# Side-chain swaps in a nanobody against dynein light chain roadblock

An isoleucine on a strand of dynein light chain roadblock, from Aphidinae, offers a binder both a backbone to pair with and a nonpolar side chain to lean on. Nearby helices complete the site with a mix of charged, polar and nonpolar residues.

Target sequence: MDIVQHEFEETLKRIQSQKDVFGVIVVKNNGDIITSTLDNRSSVSHAERIMKLADNAKSCVRNLDPSNELIVLRMGTKKREVLVKPGKDFIMIVLRKQNFKSLMRSIIANS

Starting nanobody: DVQLVESGGGLVQPGGSLRLSCVASGFLLELYLTGWVRQAPGKGLEWVSDINVNGDTNYADSVKGRFAISRDNAKNTLYLQMNRLKPEDTAVYYCARHSYSISSGEVKTIDIAGQGTQVTVSS

Predicted complex (target, then binder):
């Protein structure tokens, strides 16, 4: 039964150990922060704002196609990339290194 | 399931030292905010120290410079080295896993705690 808990912790360890990852937050849908590599203030600030955004994105996907579901939300910002993985019980938020130049090079080359 | 078990308390003279241990089972300490709280006789709980996922440590002003928190991930064990102990350090010391929520803001609460270990500092 606790295979799911063990797999969750192993996945979390793997993500936290990646060199380009600067932060990981796991928050339940009810707002409980399960774990975070950030301080409490930053964790609450990120979780609160990103959960609202994810809820809106989930609604958008479902309203366009009720049989569909949001799998990931990816935000590129000036300083970093934010990955949001919504799940049934929790949302995982990953803050990582921005690779905008590589992304833009790829987009331009294929246009 | 999940459990925290403290040990290492005892009777010690002022100025002495003690090292508390806390063995966790059912979860990996390194993935959570964990630490020590204490309760002096007739008083409420007082936060002492914590260590976060990154290994950053924090201390209450009353113990800063005298206490040192550490974690051994291989043994899934949390430690509190207490030096230059004072009579006012007398308390039951609990190992705790903290949680918090968006609704509580920055205020952390105790998700899991052990049964505690008594530390008595008297001449």
């Amino acid at each position: 039964m606790d295979i799911v808990q063990h797999e969750f912790e192993e996945t979390l360890k793997r993500i936290q150990s990646q060199k380009d990852v600067f932060g990981v937050i796991v928050v339940k849908n009810n707002g409980d922060i399960i774990t975070s590599t950030l301080d409490n203030r930053s964790s609450v600030s990120h979780a609160e704002r990103i959960m609202k955004l994810a809820d809106n994105a989930k609604s958008c996907v479902r309203n366009l196609d009720p049989s569909n579901e949001l799998i990931v939300l990816r935000m590129g910002t000036k300083k970093r990339e934010v990955l949001v993985k919504p799940g049934k019980d929790f949302i995982m938020i990953v803050l990582r290194k921005q690779n905008f130049k590589s992304l833009m090079r790829s987009i331009i080359a294929n246009s | 399931d999940v459990q925290l078990v403290e040990s290492g308390g005892g009777l010690v003279q002022p100025g002495g030292s003690l090292r508390l241990s806390c063995v966790a089972s059912g979860f990996l300490l390194e993935l959570y905010l964990t630490g020590w709280v204490r309760q002096a006789p007739g008083k409420g709980l007082e936060w002492v120290s914590d260590i976060n996922v990154n290994g950053d440590t924090n201390y209450a002003d009353s113990v800063k410079g005298r206490f040192a928190i550490s974690r051994d991930n291989a043994k899934n064990t949390l430690y509190l080295q207490m030096n230059r102990l004072k009579p006012e350090d007398t308390a039951v010391y609990y190992c705790a896993r903290h949680s918090y929520s968006i609704s509580s803001g920055e205020v952390k609460t105790i998700d899991i705690a052990g049964q505690g270990t008594q530390v008595t500092v008297s001449s």

All structures and outcomes here are predicted rather than measured, and real binding may differ. Numbering runs sequentially along each chain, without an antibody scheme. Each mutant is compared with the reference, the best design so far, which is initially the starting nanobody.

1. I102L, in the binder's CDR3 loop, makes no appreciable difference to the calculation. Either side chain allows a backbone hydrogen bond with target G31 and rests against G31 and A47. Leucine trades target E48 for I33 and V44, while binder Y100 loses its contacts with target S43 and V44. Gains and losses seem to cancel, and I102 stays.

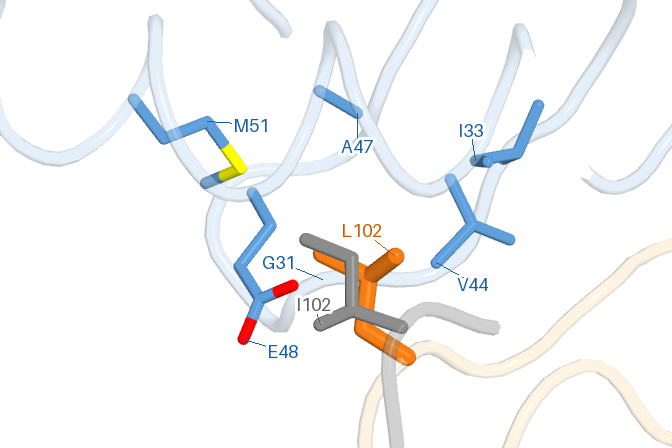
I102L with target G31, I33, V44, A47 and E48, showing the old side chain in gray, the new in orange and target residues in blue. Dashes in these pictures mark polar contacts in a single prediction; a bond that most other predictions lack is treated as absent in the text.

2. Y100S, also in CDR3, is strongly disfavored by the calculation. The tyrosine pairs its backbone with target I33, lies against I33, N40, S43 and V44, and hydrogen-bonds to S43. With serine, the nanobody cannot be placed reliably. Serine is probably too small and polar to cover this patch.

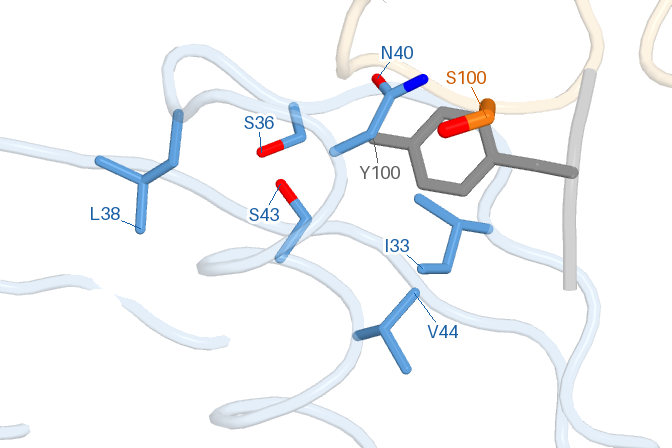
Y100S laid onto the reference pose, with target I33, N40, S43 and V44.

3. The calculation disfavors L31H, in CDR1. Leucine sits against target E9, L12 and K13. Histidine keeps the backbone hydrogen bond to target T35 and adds a bond to E9, but loses K13. Binder Y32 also loses its bond to E9, though binder V53 gains target S36. This helix face seems better suited to a nonpolar side chain that leaves E9 available.

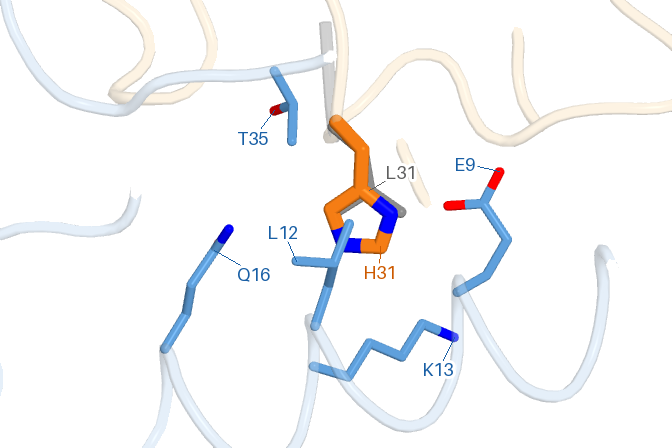
L31H with target E9, L12, K13 and T35.

4. I102E is disfavored. The backbone bond to target G31 and the packing against G31 and A47 disappear, leaving only E48, and binder Y100 loses target S43 and V44. Since leucine is tolerated here, the likely problem is a negative charge on a partly nonpolar surface beside another glutamate.

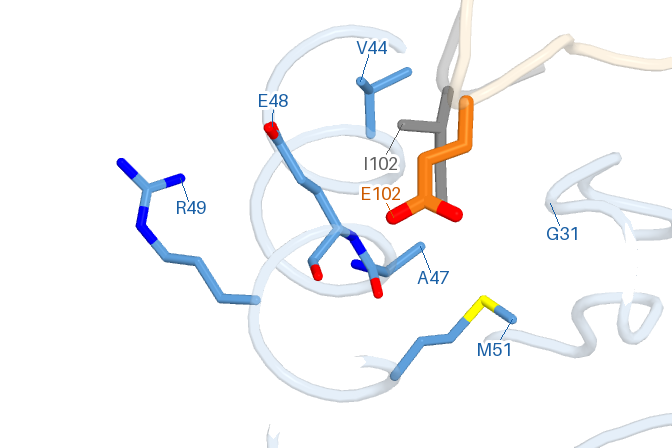
I102E with target G31, V44, A47 and E48.

5. In CDR2, V53W is heavily disfavored. Valine rests against T37 in a target loop, whereas the tryptophan mutant has no dependable pose. The large ring may not fit, although there are no new contacts to confirm this.

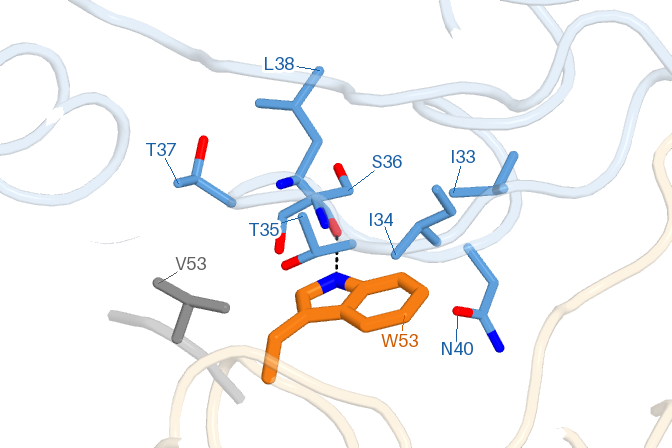
V53W with target T35, S36, T37 and L38.

6. The calculation is indifferent to G105V, in CDR3. Glycine only grazes target V44, while valine reaches N40, R41 and V44, and binder I102 gains target I33. Extra contact does not automatically improve a design, and the reference keeps glycine.

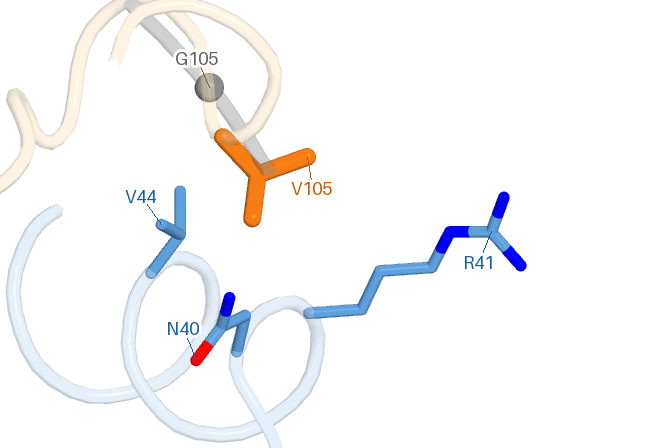
G105V with target N40, R41 and V44.

7. E106G, in CDR3, is favored by the calculation and becomes the new reference. Glutamate lies against target N40 and R41 and forms a salt bridge with R41. Glycine retains only the backbone hydrogen bond to N40, while binder I102 picks up target V44. The contacts do not readily explain the gain. Exposed salt bridges often contribute little, and glycine may let the loop settle more comfortably.

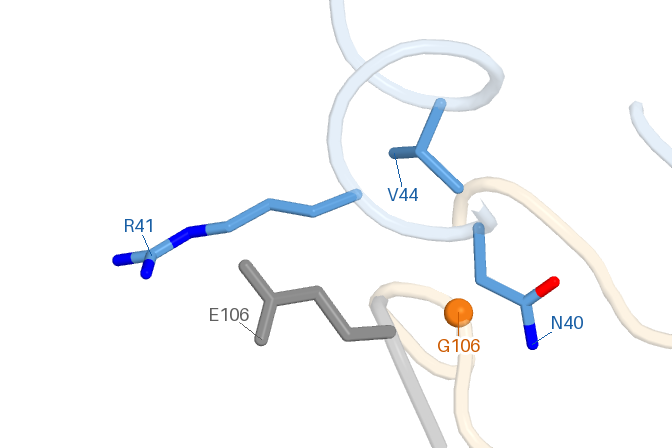
E106G with target N40, R41 and V44.

8. Y32F, in CDR1, is disfavored relative to this new reference. Tyrosine hydrogen-bonds to target Q5 and E9, whereas phenylalanine merely brushes I34. Added contact between binder E30 and target K13 does not make up for it. Because the swap removes only the hydroxyl, those hydrogen bonds are probably what tyrosine contributes.

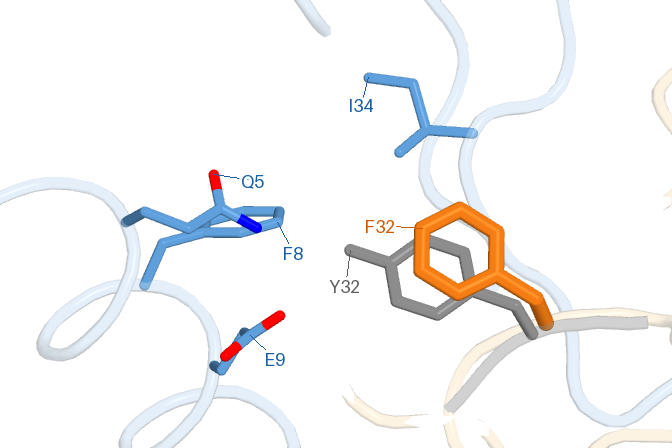
Y32F with target Q5, F8, E9 and I34.

9. G26S, at the start of CDR1, comes out level with the reference. Glycine and serine alike only skim target M1 and Q5, as suits a position at the rim of the interface. The swap is not kept.

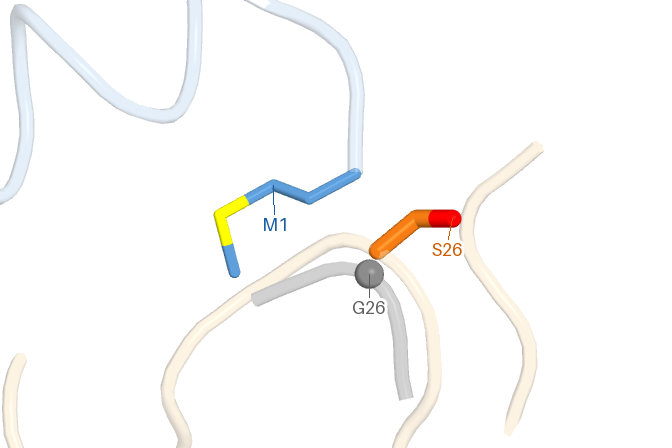
G26S with target M1.

10. L28H, in CDR1, is neutral in the calculation. Leucine lies against target E9 and K13. Histidine instead touches M1 and adds a hydrogen bond to E9, keeping the backbone bond to that residue, while binder I102 loses target V44. The position appears to accept either kind of contact, and leucine stays.

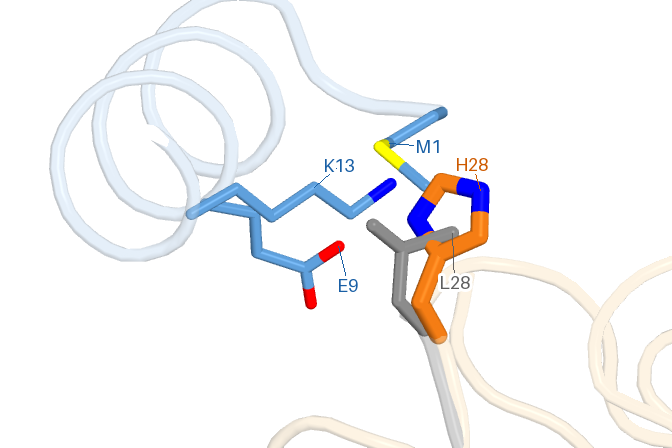
L28H with target M1, E9 and K13.

11. The calculation strongly disfavors V53F. Phenylalanine keeps valine's contact with target T37 and extends to L12, Q16 and S36. Elsewhere, binder I102 gains target I33 and binder S101 loses target D32. These contacts alone do not explain so large a penalty, but together with V53W the result suggests that an aromatic ring is too bulky here.

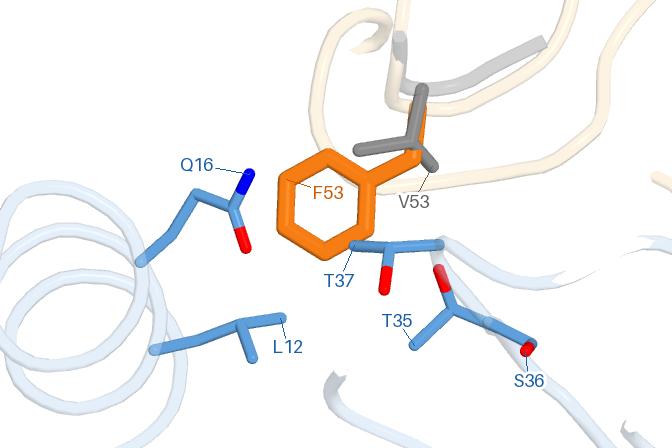
V53F with target L12, Q16, S36 and T37.

12. G105E is neither favored nor disfavored, so glycine remains. Like glycine, glutamate makes only glancing contact with target V44. With valine also neutral, this position seems to have little say in the interface.

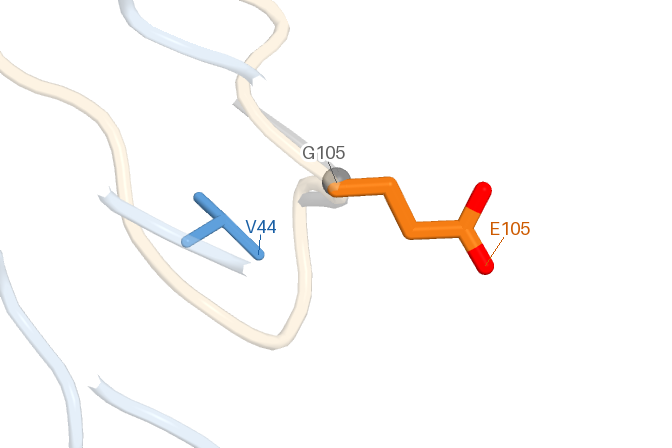
G105E with target V44.

13. Y100E is sharply disfavored. The backbone pairing with target I33 and the contacts with N40, S43 and V44 are gone. The nanobody adopts a different pose, in which the glutamate forms a salt bridge with target R74. Burying a charge against I33 and V44 is presumably too costly for the original arrangement to hold.

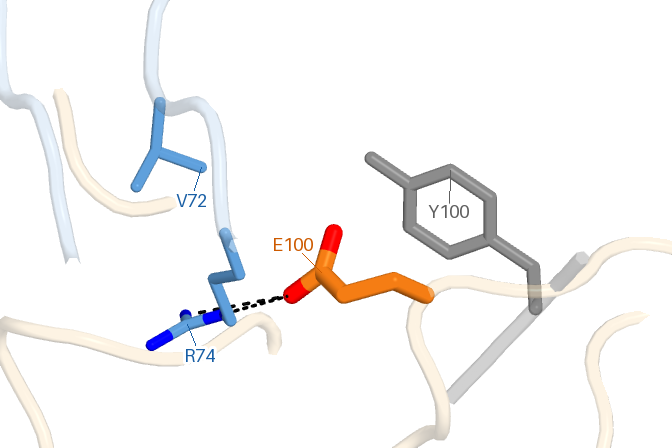
Y100E with target V72 and R74, the reference binder laid onto the mutant's pose.

14. The calculation favors Y100L, which joins E106G in the reference. Leucine preserves the backbone pairing with target I33 and the packing against I33, N40 and V44, but gives up S43. Binder I102 shifts from target V44 to I33, binder S101 loses target D32, and binder G106 loses its bond to target N40. The contacts do not make the gain obvious. Set beside serine and glutamate, leucine suggests that nonpolar coverage matters here more than tyrosine's ring or hydroxyl.

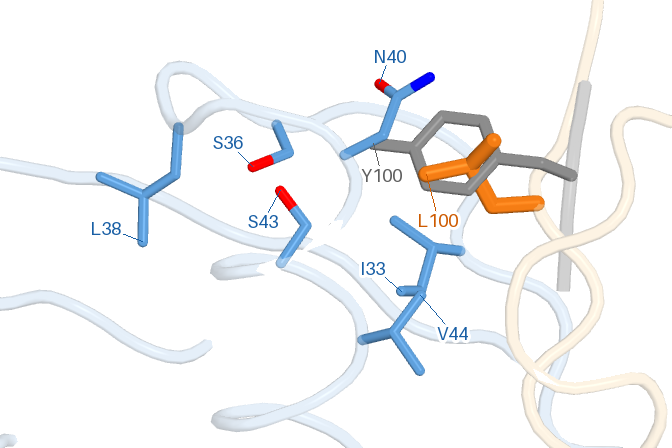
Y100L with target I33, N40, S43 and V44.

15. Y32M is disfavored by the calculation. Methionine settles against target I34 but does not replace the hydrogen bonds to Q5 and E9, and binder V53 loses target S36. As with phenylalanine, a nonpolar side chain seems a poor substitute for one that reaches these polar partners.

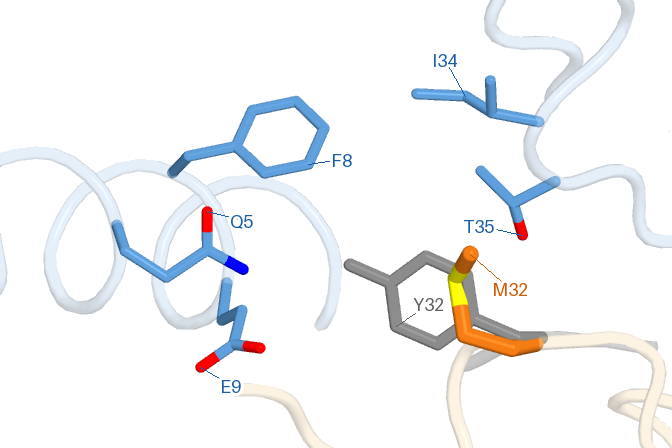
Y32M with target Q5, F8, E9 and I34.

16. S99D, in CDR3, is disfavored by a wide margin. Serine only lightly touches target D32, I33 and I34, yet the aspartate mutant yields no trustworthy pose. Repulsion from target D32, or a buried charge beside the paired backbones, could be responsible. Light contact does not mean that a position is free to change.

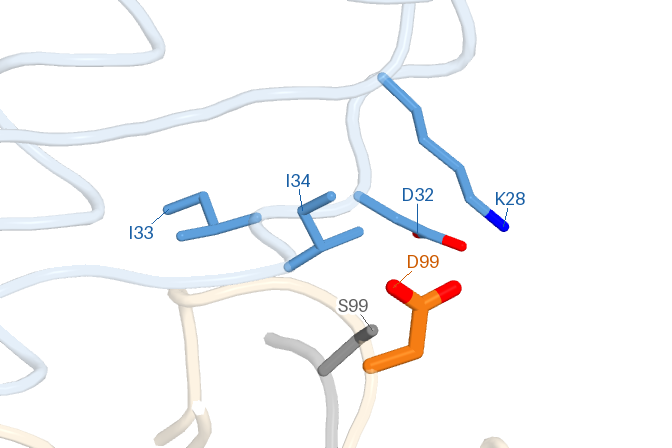
S99D laid onto the reference pose, with target K28, D32, I33 and I34.

The best design of the series carries E106G and Y100L. It is strongly favored over the starting nanobody, and its interface is predicted with confidence.

Final nanobody: DVQLVESGGGLVQPGGSLRLSCVASGFLLELYLTGWVRQAPGKGLEWVSDINVNGDTNYADSVKGRFAISRDNAKNTLYLQMNRLKPEDTAVYYCARHSLSISSGGVKTIDIAGQGTQVTVSS

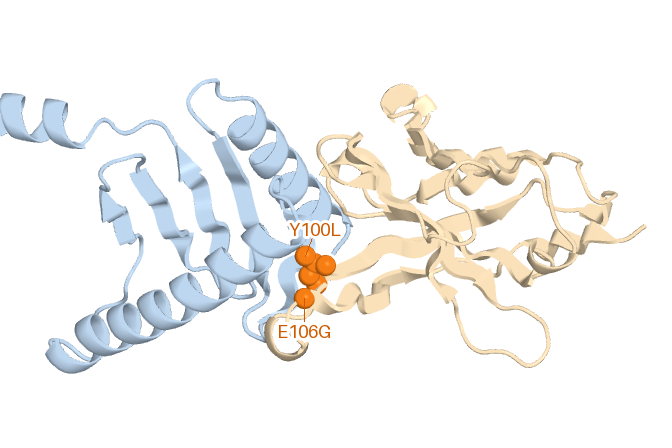
The final complex, with the target in pale blue, the binder in pale orange and the swaps Y100L and E106G as orange spheres.

The predictions favor a binder whose CDR3 pairs its backbone with target I33 and G31, through positions 100 and 102, and covers the neighboring surface with nonpolar side chains. Leucine does best among the residues tried at 100, and either isoleucine or leucine serves at 102. Glycine is preferred to glutamate at binder position 106, despite the lost salt bridge.

In CDR1, the predictions favor leucine at 31, against target E9, L12 and K13, and tyrosine at 32, hydrogen-bonded to target Q5 and E9. In CDR2, they favor a compact valine at 53, beside target S36 and T37. The modelled interface also includes a salt bridge from binder E30 to target K13 and a hydrogen bond from binder N54 to the backbone of target T37, though no swap tests either.

Binder positions 26, 28 and 105 tolerate the swaps tried. The binder residues to avoid, on these predictions, are acidic ones at 99, 100 and 102, serine at 100, large aromatics at 53, histidine at 31, and replacements at 32 that give up tyrosine's hydrogen bonds.